# Mutating a minibinder against RuvC

The target is the bacterial crossover junction endodeoxyribonuclease RuvC: MTDCILGIDPGTATTGYAIIKYDGDNLDLIDFGIIKTSPADKNADRLKQICDDIETLIKKFKPNQSAIEEIFFTKNVKTGIKVAQARGAIIATLTKHNVEVSEYKPVEIKSAITGNGQADKKQVQKMVQIIMKMKMEPMQDDAADAIAIAITHAWRKKELL

The starting design is a 78-residue minibinder: DDDDDDDEDDGGGTSDGRRERRRRRLLRRYRHYKRLLKIRLEFLENNPDSEDYEEVLQMYKLVKKKFERVIKKLKELQ

Backbone model:
């Protein structure tokens, strides 16, 4: 049985995504990228664009599962509110399309990817490249994080089953 | 050292029940570390000239230490 997983890293101006397939042995990176919005647009229009892009991904790749990082607020309250709004809109969109949503803490993702819950961002990104056998050059931070989230789900779910 | 013995429902119950839950958690960690070691070893064997070789070797050694500790704890539960 092959899982099709949509990993999502919500952000203030960019949202990372990744589509992976996992059959219990092999991870296959199908697509990845970022969703950008303009700070010149109204907040409602930015949220709509994110949801429209997520819906496009759902229709194209038909994932039955999704994984998203749990939010941890920084000291910047305004940034945290915007991320929470985007996150809520994404979860609602996923749920509306019957895509199961699982949440993972940053420490869980770091531990799953590197074996070290205290790993830094560069170590996580390096291990994503090694796990997926891919070159670093075209990867942006948000896309790499989304791939890490999707891998975490693939491996955590199978270990529990 | 992580405190993940009670991440799940406490289960309550007997000492045999707690021991079995701990054993299952250790087996999950065992399988997880084994996977990471395999991936890193394959990289090291196939990419001896990589500029990343030394960094990956250090990451491998870190996980190998954790793997050995898990094996020891599993033997103690036998």
């Amino acid at each position: 049985m092959t899982d099709c997983i949509l990993g999502i890293d919500p952000g203030t101006a960019t949202t990372g995504y990744a589509i992976i397939k996992y059959d219990g042995d092999n991870l296959d990176l199908i697509d990845f990228g970022i969703i950008k919005t303009s700070p010149a647009d109204k907040n409602a229009d930015r949220l709509k664009q994110i949801c429209d892009d997520i819906e496009t991904l759902i229709k194209k790749f038909k994932p039955n599962q999704s994984a998203i990082e749990e939010i941890f607020f920084t000291k910047n309250v305004k940034t945290g509110i915007k991320v929470a709004q985007a996150r809520g809109a994404i979860i609602a969109t996923l749920t509306k399309h019957n895509v199961e949503v699982s949440e993972y803490k940053p420490v869980e993702i770091k531990s799953a990817i590197t074996g070290n819950g205290q790993a830094d961002k560069k170590q996580v990104q390096k291990m994503v490249q090694i796990i997926m056998k891919m070159k670093m050059e075209p990867m942006q931070d948000d896309a790499a994080d989304a791939i890490a989230i999707a891998i975490t789900h693939a491996w955590r779910k199978k270990e529990l089953l | 050292d992580d405190d993940d013995d009670d991440d799940e429902d406490d289960g309550g119950g007997t000492s045999d029940g707690r021991r079995e839950r701990r054993r299952r958690r250790l087996l999950r960690r065992y399988r997880h570390y084994k996977r990471l070691l395999k991936i890193r070893l394959e990289f090291l064997e196939n990419n001896p000239d990589s500029e990343d070789y030394e960094e990956v070797l250090q990451m491998y050694k870190l996980v190998k230490k954790k793997f050995e500790r898990v094996i020891k704890k599993l033997k103690e539960l036998q």

The site on RuvC is mostly helical. It combines nonpolar side chains (Met127, Ile130, Ile131 and Trp155), accessible backbone from Ser111 to Gly115, and polar or charged residues such as Gln123, Lys126, Arg156 and Glu159. The binder meets it with two helices. All structures and binding changes described here are computational predictions, not observations.

Each variant is compared with the parent sequence, meaning the best design so far. Mutations are always in the binder.

1. Arginine 35 to lysine, leucine 36 to methionine and leucine 62 to phenylalanine are together expected to reduce affinity greatly. In the parent, Arg35 and Leu36 of the first helix rest against target Trp155, Arg35 pairs with target Glu159, and Leu62 of the second helix meets target Asn116. The variant cannot be placed reliably on RuvC, so its contacts are unknown.

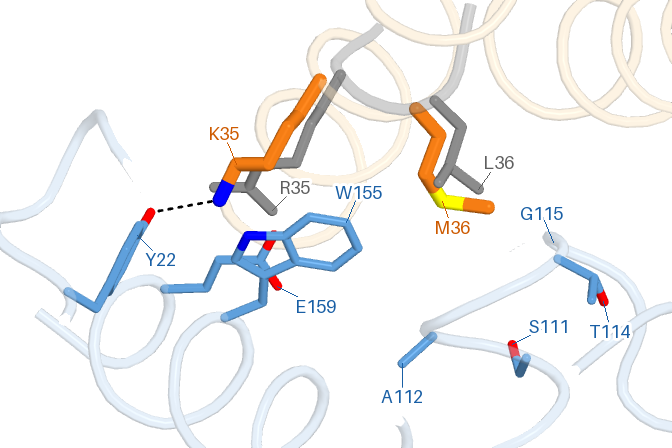
Leucine 36 to methionine and arginine 35 to lysine, with old side chains gray, new ones orange, and target residues including Trp155 and Glu159 blue. The close-ups each come from a single predicted structure, whose polar contacts are dashed; the description keeps to bonds found in a majority of the models.

2. With leucine 36 to valine, glutamate 55 to leucine and lysine 66 to threonine, the modelled interface deteriorates sharply. Again no dependable binding geometry emerges. The shorter replacements may fail to reach target Trp155 from position 36 and the backbone of target Gly115 from position 66. Both are also branched near the backbone, which helices tend to disfavor.

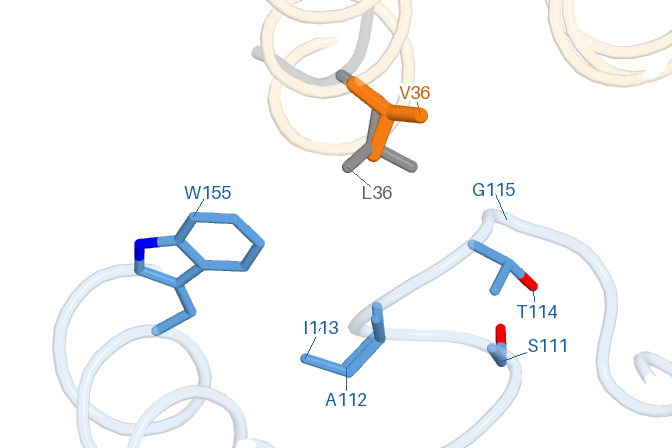
Leucine 36 to valine, with target Ile113, Thr114 and Trp155.

3. The variant combining histidine 32 to asparagine, phenylalanine 43 to leucine and methionine 59 to leucine is predicted to bind far more weakly. Yet Asn32 keeps the hydrogen bonds to the target backbone at Ser111 and Ala112, while Leu43 and Leu59 still touch target Ile130 and Met127, respectively. Binder Ile39 loses target Ile131, but the contacts do not readily explain so large a drop.

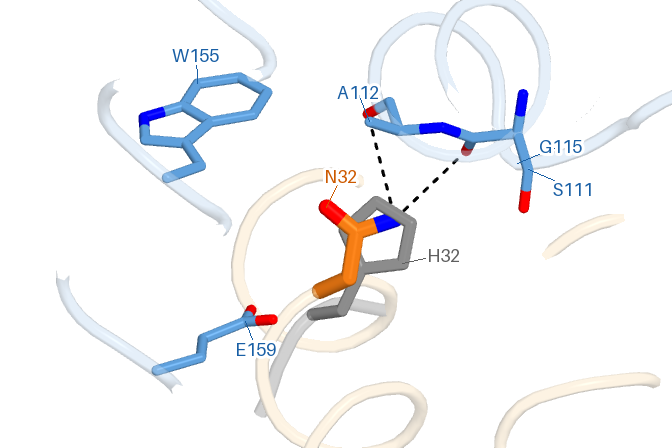
Histidine 32 to asparagine, with target Ser111 and Ala112.

4. For arginine 28 to aspartate, methionine 59 to phenylalanine and leucine 62 to threonine, the predicted effect is negative. On the second helix, Phe59 lies against target Gln123 instead of Met127, and Thr62 gives up the contact with target Asn116. Position 28 only grazes RuvC in either form, so lost packing along the second helix is a plausible cause.

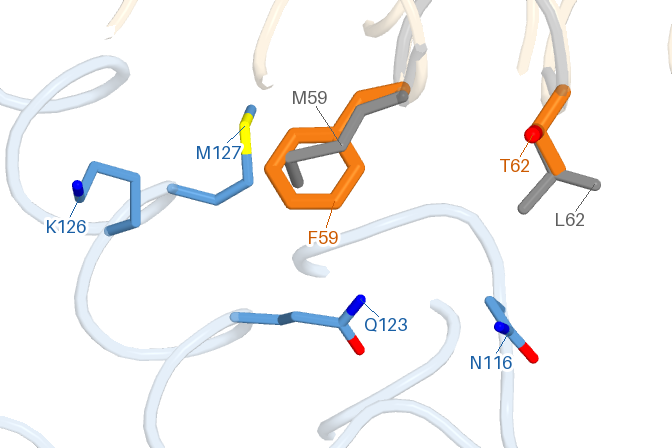
Methionine 59 to phenylalanine and leucine 62 to threonine, with target Asn116, Gln123 and Met127.

5. Changing leucine 36 to serine, arginine 40 to histidine and phenylalanine 43 to leucine is predicted to destabilize the complex severely. The original residues line one face of the first helix and together cover target Trp155, Thr114, Met127 and Ile130. Shrinking all three may remove too much binding surface, though there is no trustworthy structure to confirm this.

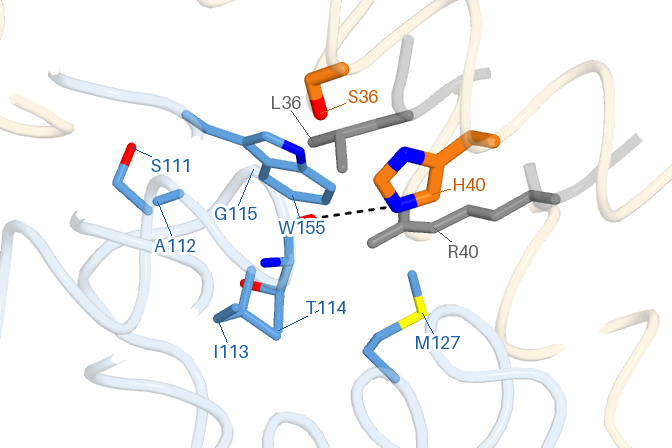
Arginine 40 to histidine and leucine 36 to serine, with target Thr114, Met127 and Trp155.

6. With aspartate 6 to glutamate, histidine 32 to asparagine and glutamate 55 to tryptophan, the modelled interface improves. Glu6, in the opening loop, reaches RuvC where the shorter aspartate does not, forming a hydrogen bond to target Ser111 and a salt bridge to Arg156. Trp55 lays its broad ring against target Gln123 and Lys126, and Asn32 preserves the backbone hydrogen bonds. The gains seem to outweigh the contacts lost by binder Met59 and Leu62. All three mutations enter the parent sequence.

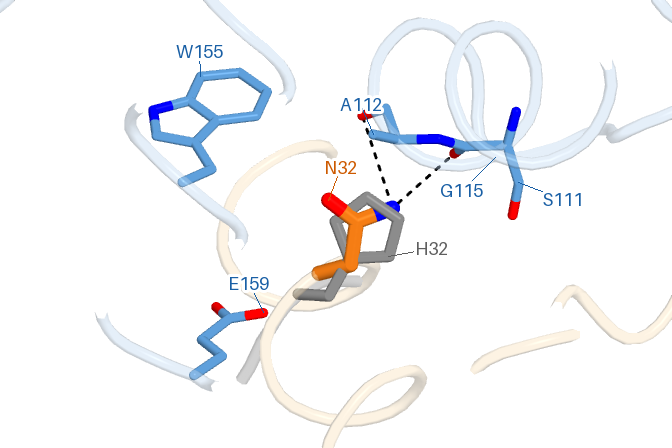
Histidine 32 to asparagine, beside target Ser111, Ala112 and Gly115.

7. Arginine 35 to lysine, arginine 40 to asparagine and phenylalanine 43 to isoleucine leave predicted affinity about the same. Lys35 stays on target Trp155 and trades the Glu159 salt bridge for hydrogen bonds to target Tyr22 and the Gly24 backbone. Asn40 loses the bond to the backbone of target Thr114, while Ile43 retains target Ile130. Gains and losses may cancel, and the parent is kept.

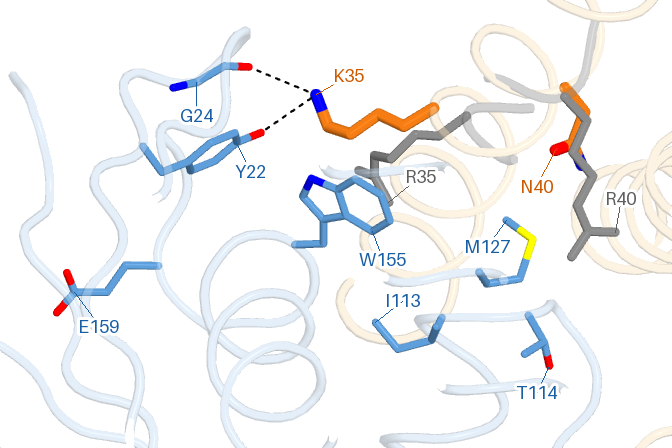
Arginine 35 to lysine and arginine 40 to asparagine, with target Tyr22, Gly24, Thr114 and Trp155.

8. Aspartate 4 to serine, arginine 35 to lysine and aspartate 52 to isoleucine are expected to reduce affinity. Lys35 makes the same trade as before, and position 4 has no lasting contact. Ile52 meets target Met136 but gives up the salt bridge to target Lys126. That missing charge pair is a likely contributor, although it is not tested alone.

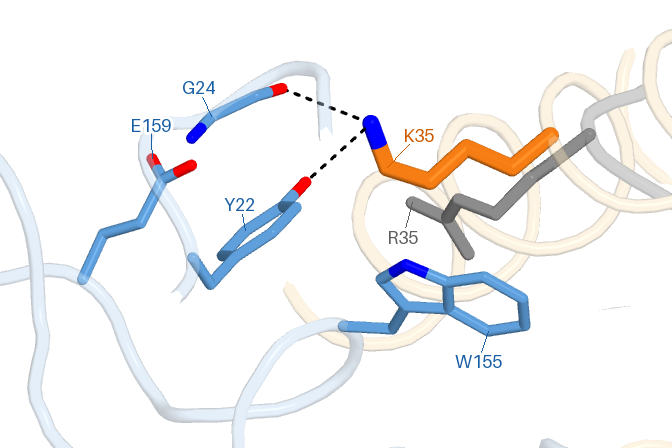
Arginine 35 to lysine, with target Tyr22, Gly24, Trp155 and Glu159.

9. A variant carrying aspartate 3 to tryptophan, aspartate 5 to isoleucine and arginine 40 to glutamine is predicted to bind more tightly. The contacts offer little explanation: Trp3 finds no steady partner, Ile5 only brushes target Gln118, and Gln40 loses the bond to the target Thr114 backbone while scarcely reaching Met127. That hydrogen bond appears dispensable. This variant becomes the parent sequence.

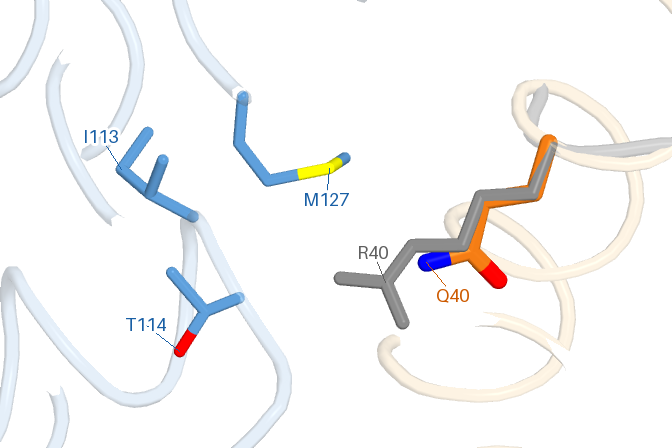
Arginine 40 to glutamine, with target Ile113, Thr114 and Met127.

10. Phenylalanine 43 to isoleucine and glutamate 51 to phenylalanine are predicted to destabilize the complex. Loop residue Glu51 forms a salt bridge with target Lys135, whereas Phe51 makes no persistent contact. Ile43 still touches target Ile130, but binder Glu42 loses its pairing with target Lys133, and nearby packing thins. Since Ile43 is tolerated in variant 7, suspicion falls more on position 51.

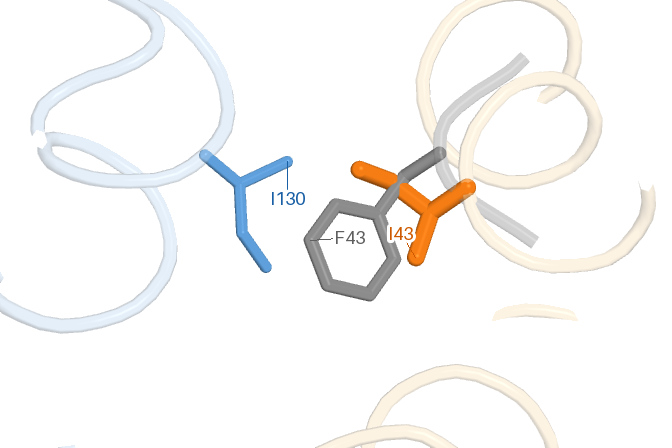
Phenylalanine 43 to isoleucine, with target Ile130.

11. After glutamate 6 to tyrosine, leucine 36 to tyrosine and glutamate 42 to histidine, the modelled interface deteriorates greatly. Leu36 sits among target Ile113, Thr114 and Trp155. The larger Tyr36 bonds to the target backbone at Ser111 and Ala112, while the binder shifts and its Asn32 loses part of its hold on that stretch. His42 also lacks the salt bridge to target Lys133. New hydrogen bonds may be worth little when they displace existing ones.

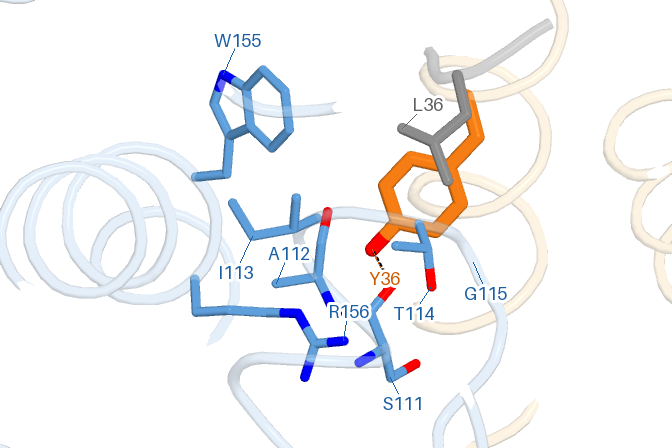
Leucine 36 to tyrosine, with target Ser111, Ala112, Gly115 and Trp155.

12. For aspartate 4 to asparagine, glutamate 6 to proline and leucine 36 to isoleucine, the predicted effect is neutral. Ile36 keeps target Ile113 and Thr114 but loses Trp155, suggesting that an aliphatic side chain of leucine's size suffices. Glu6 hardly touches RuvC in this parent, which may be why it is replaceable. The mutations are not carried forward.

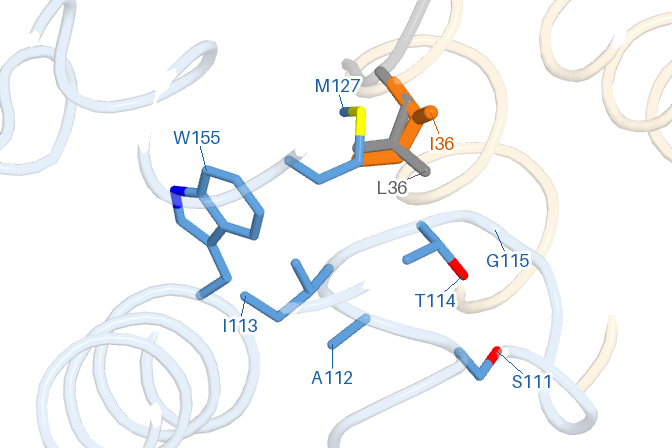
Leucine 36 to isoleucine, with target Ile113, Thr114 and Trp155.

13. Tryptophan 55 to aspartate with methionine 59 to tryptophan is expected to enhance affinity. In effect, the tryptophan moves one turn along the second helix. Trp59 takes over target Gln123, Lys126 and Met127, Asp55 makes no steady contact, and binder Gln40 now rests on target Met127. The ring may fit the same patch better from its new position. Both mutations join the parent sequence.

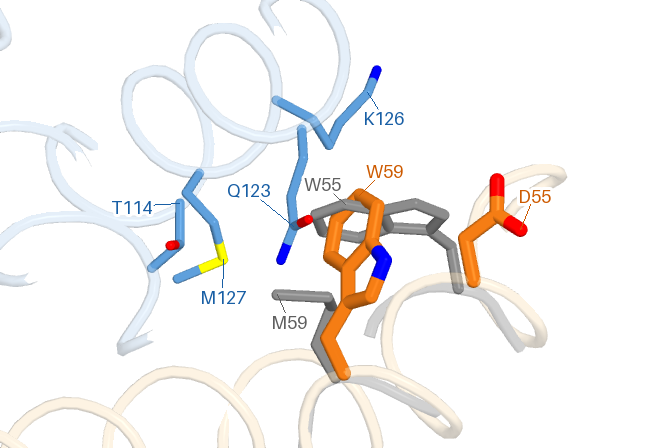
Methionine 59 to tryptophan and tryptophan 55 to aspartate, with target Gln123, Lys126 and Met127.

14. With arginine 29 to phenylalanine and lysine 72 to glutamate, predicted binding is essentially unchanged. Phe29 only skims target Ser111, and position 72 stays off RuvC whichever charge it carries. Both seem too peripheral to matter, and the parent stands.

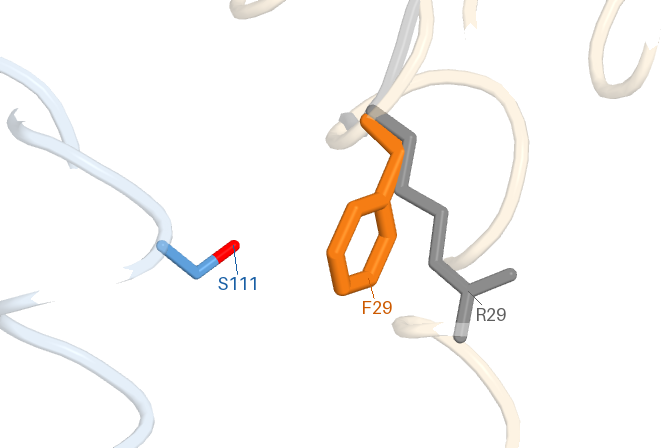
Arginine 29 to phenylalanine, with target Ser111.

15. Aspartate 10 to glutamate, leucine 62 to tyrosine and lysine 72 to glutamate are predicted neither to stabilize nor to destabilize the complex. Tyr62 leans on target Asn116 as leucine does, and its hydroxyl gains no partner. The other two positions remain outside the interface. None is adopted.

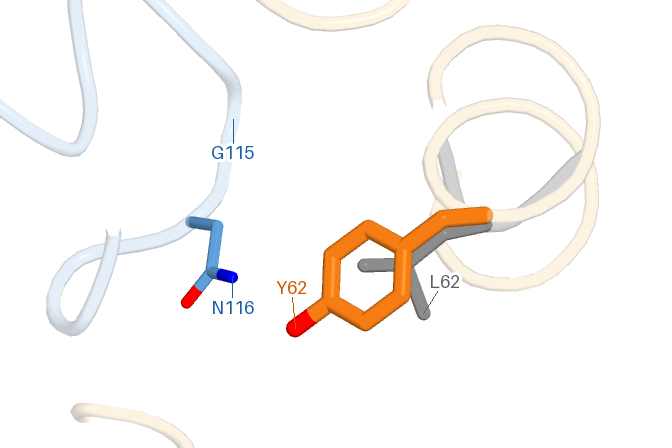
Leucine 62 to tyrosine, with target Gly115 and Asn116.

16. The combination of asparagine 32 to tryptophan, isoleucine 39 to phenylalanine and tryptophan 59 to asparagine has a strongly negative predicted effect. Trp32 bonds to the backbone of target Ala112 but not Ser111, and Phe39 loses target Ile130. Asn59 bonds to the target Thr114 backbone but leaves Gln123, Lys126 and Met127. A small polar group probably cannot replace the surface that tryptophan buries, though all three changes may contribute.

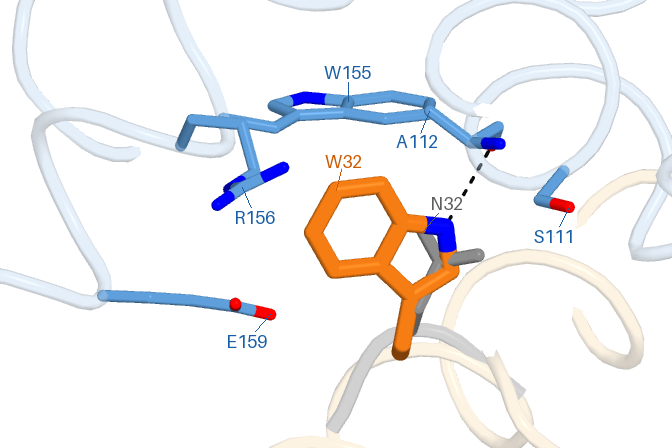
Asparagine 32 to tryptophan, with target Ser111, Ala112, Arg156 and Glu159.

17. With arginine 28 to tyrosine, phenylalanine 43 to isoleucine and tryptophan 59 to phenylalanine, the design is predicted to bind more weakly. Tyr28 removes a positive charge near target Arg156, and Ile43 keeps target Ile130. However, the smaller Phe59 touches target Thr114 in place of Lys126, and binder Asn32, Tyr33 and Ile39 each lose a contact. These losses seem to outweigh any relief from repulsion.

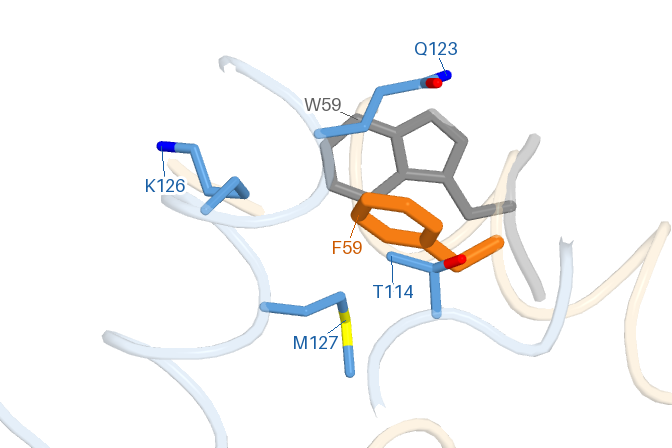
Tryptophan 59 to phenylalanine, with target Thr114, Gln123, Lys126 and Met127.

18. Arginine 29 to phenylalanine and arginine 69 to lysine leave the modelled interface about as favorable as before. Phe29 makes only glancing contact with target Ser111 and Arg156, and position 69 does not engage RuvC. An aromatic ring presumably adds little unless it is buried, and the parent is retained.

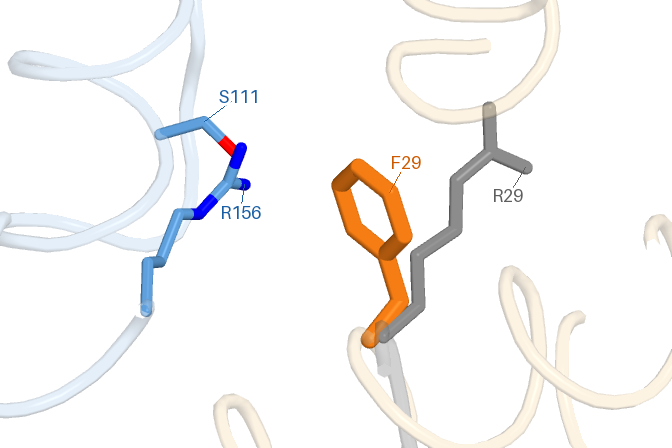
Arginine 29 to phenylalanine, with target Ser111 and Arg156.

The best design overall is variant 13: DDWDIEDEDDGGGTSDGRRERRRRRLLRRYRNYKRLLKIQLEFLENNPDSEDYEDVLQWYKLVKKKFERVIKKLKELQ

It accumulates the mutations of variants 6, 9 and 13, which leave Trp3, Ile5, Glu6, Asn32, Gln40, Asp55 and Trp59 as the changed residues. It is predicted to bind far more tightly than the starting design, and its interface is modelled with confidence.

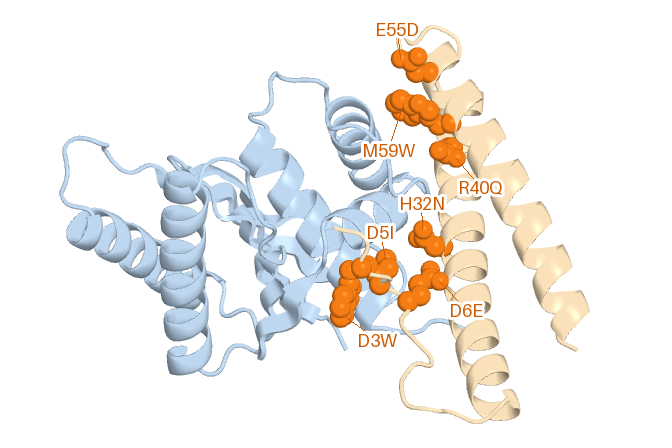
The final complex, with RuvC pale blue, the binder pale orange and side chains that differ from the start as orange spheres.

Against RuvC, the predictions favor a first helix with a nonpolar face: binder Leu36, Ile39 and Phe43 cover target Ile113, Thr114, Ile130, Ile131 and Trp155, with binder Arg35 also lying on that tryptophan. Position 32 suits a compact hydrogen-bond donor, such as asparagine, that reaches the target backbone at both Ser111 and Ala112. Glutamine suffices at position 40. On the second helix, they favor tryptophan at 59 across target Gln123, Lys126 and Met127, and an acidic residue at 52 to pair with target Lys126. Binder Leu62 and Lys66 meet the target loop at Asn116 and Gly115, and tyrosine is tolerated at 62.

Because the mutations come in groups, what to avoid is an inference. The predictions disfavor departing from leucine or isoleucine at binder position 36, placing bulky rings at 32 and 39, shrinking Trp59, and removing the acidic side chains at 42, 51 and 52 that can pair with target lysines.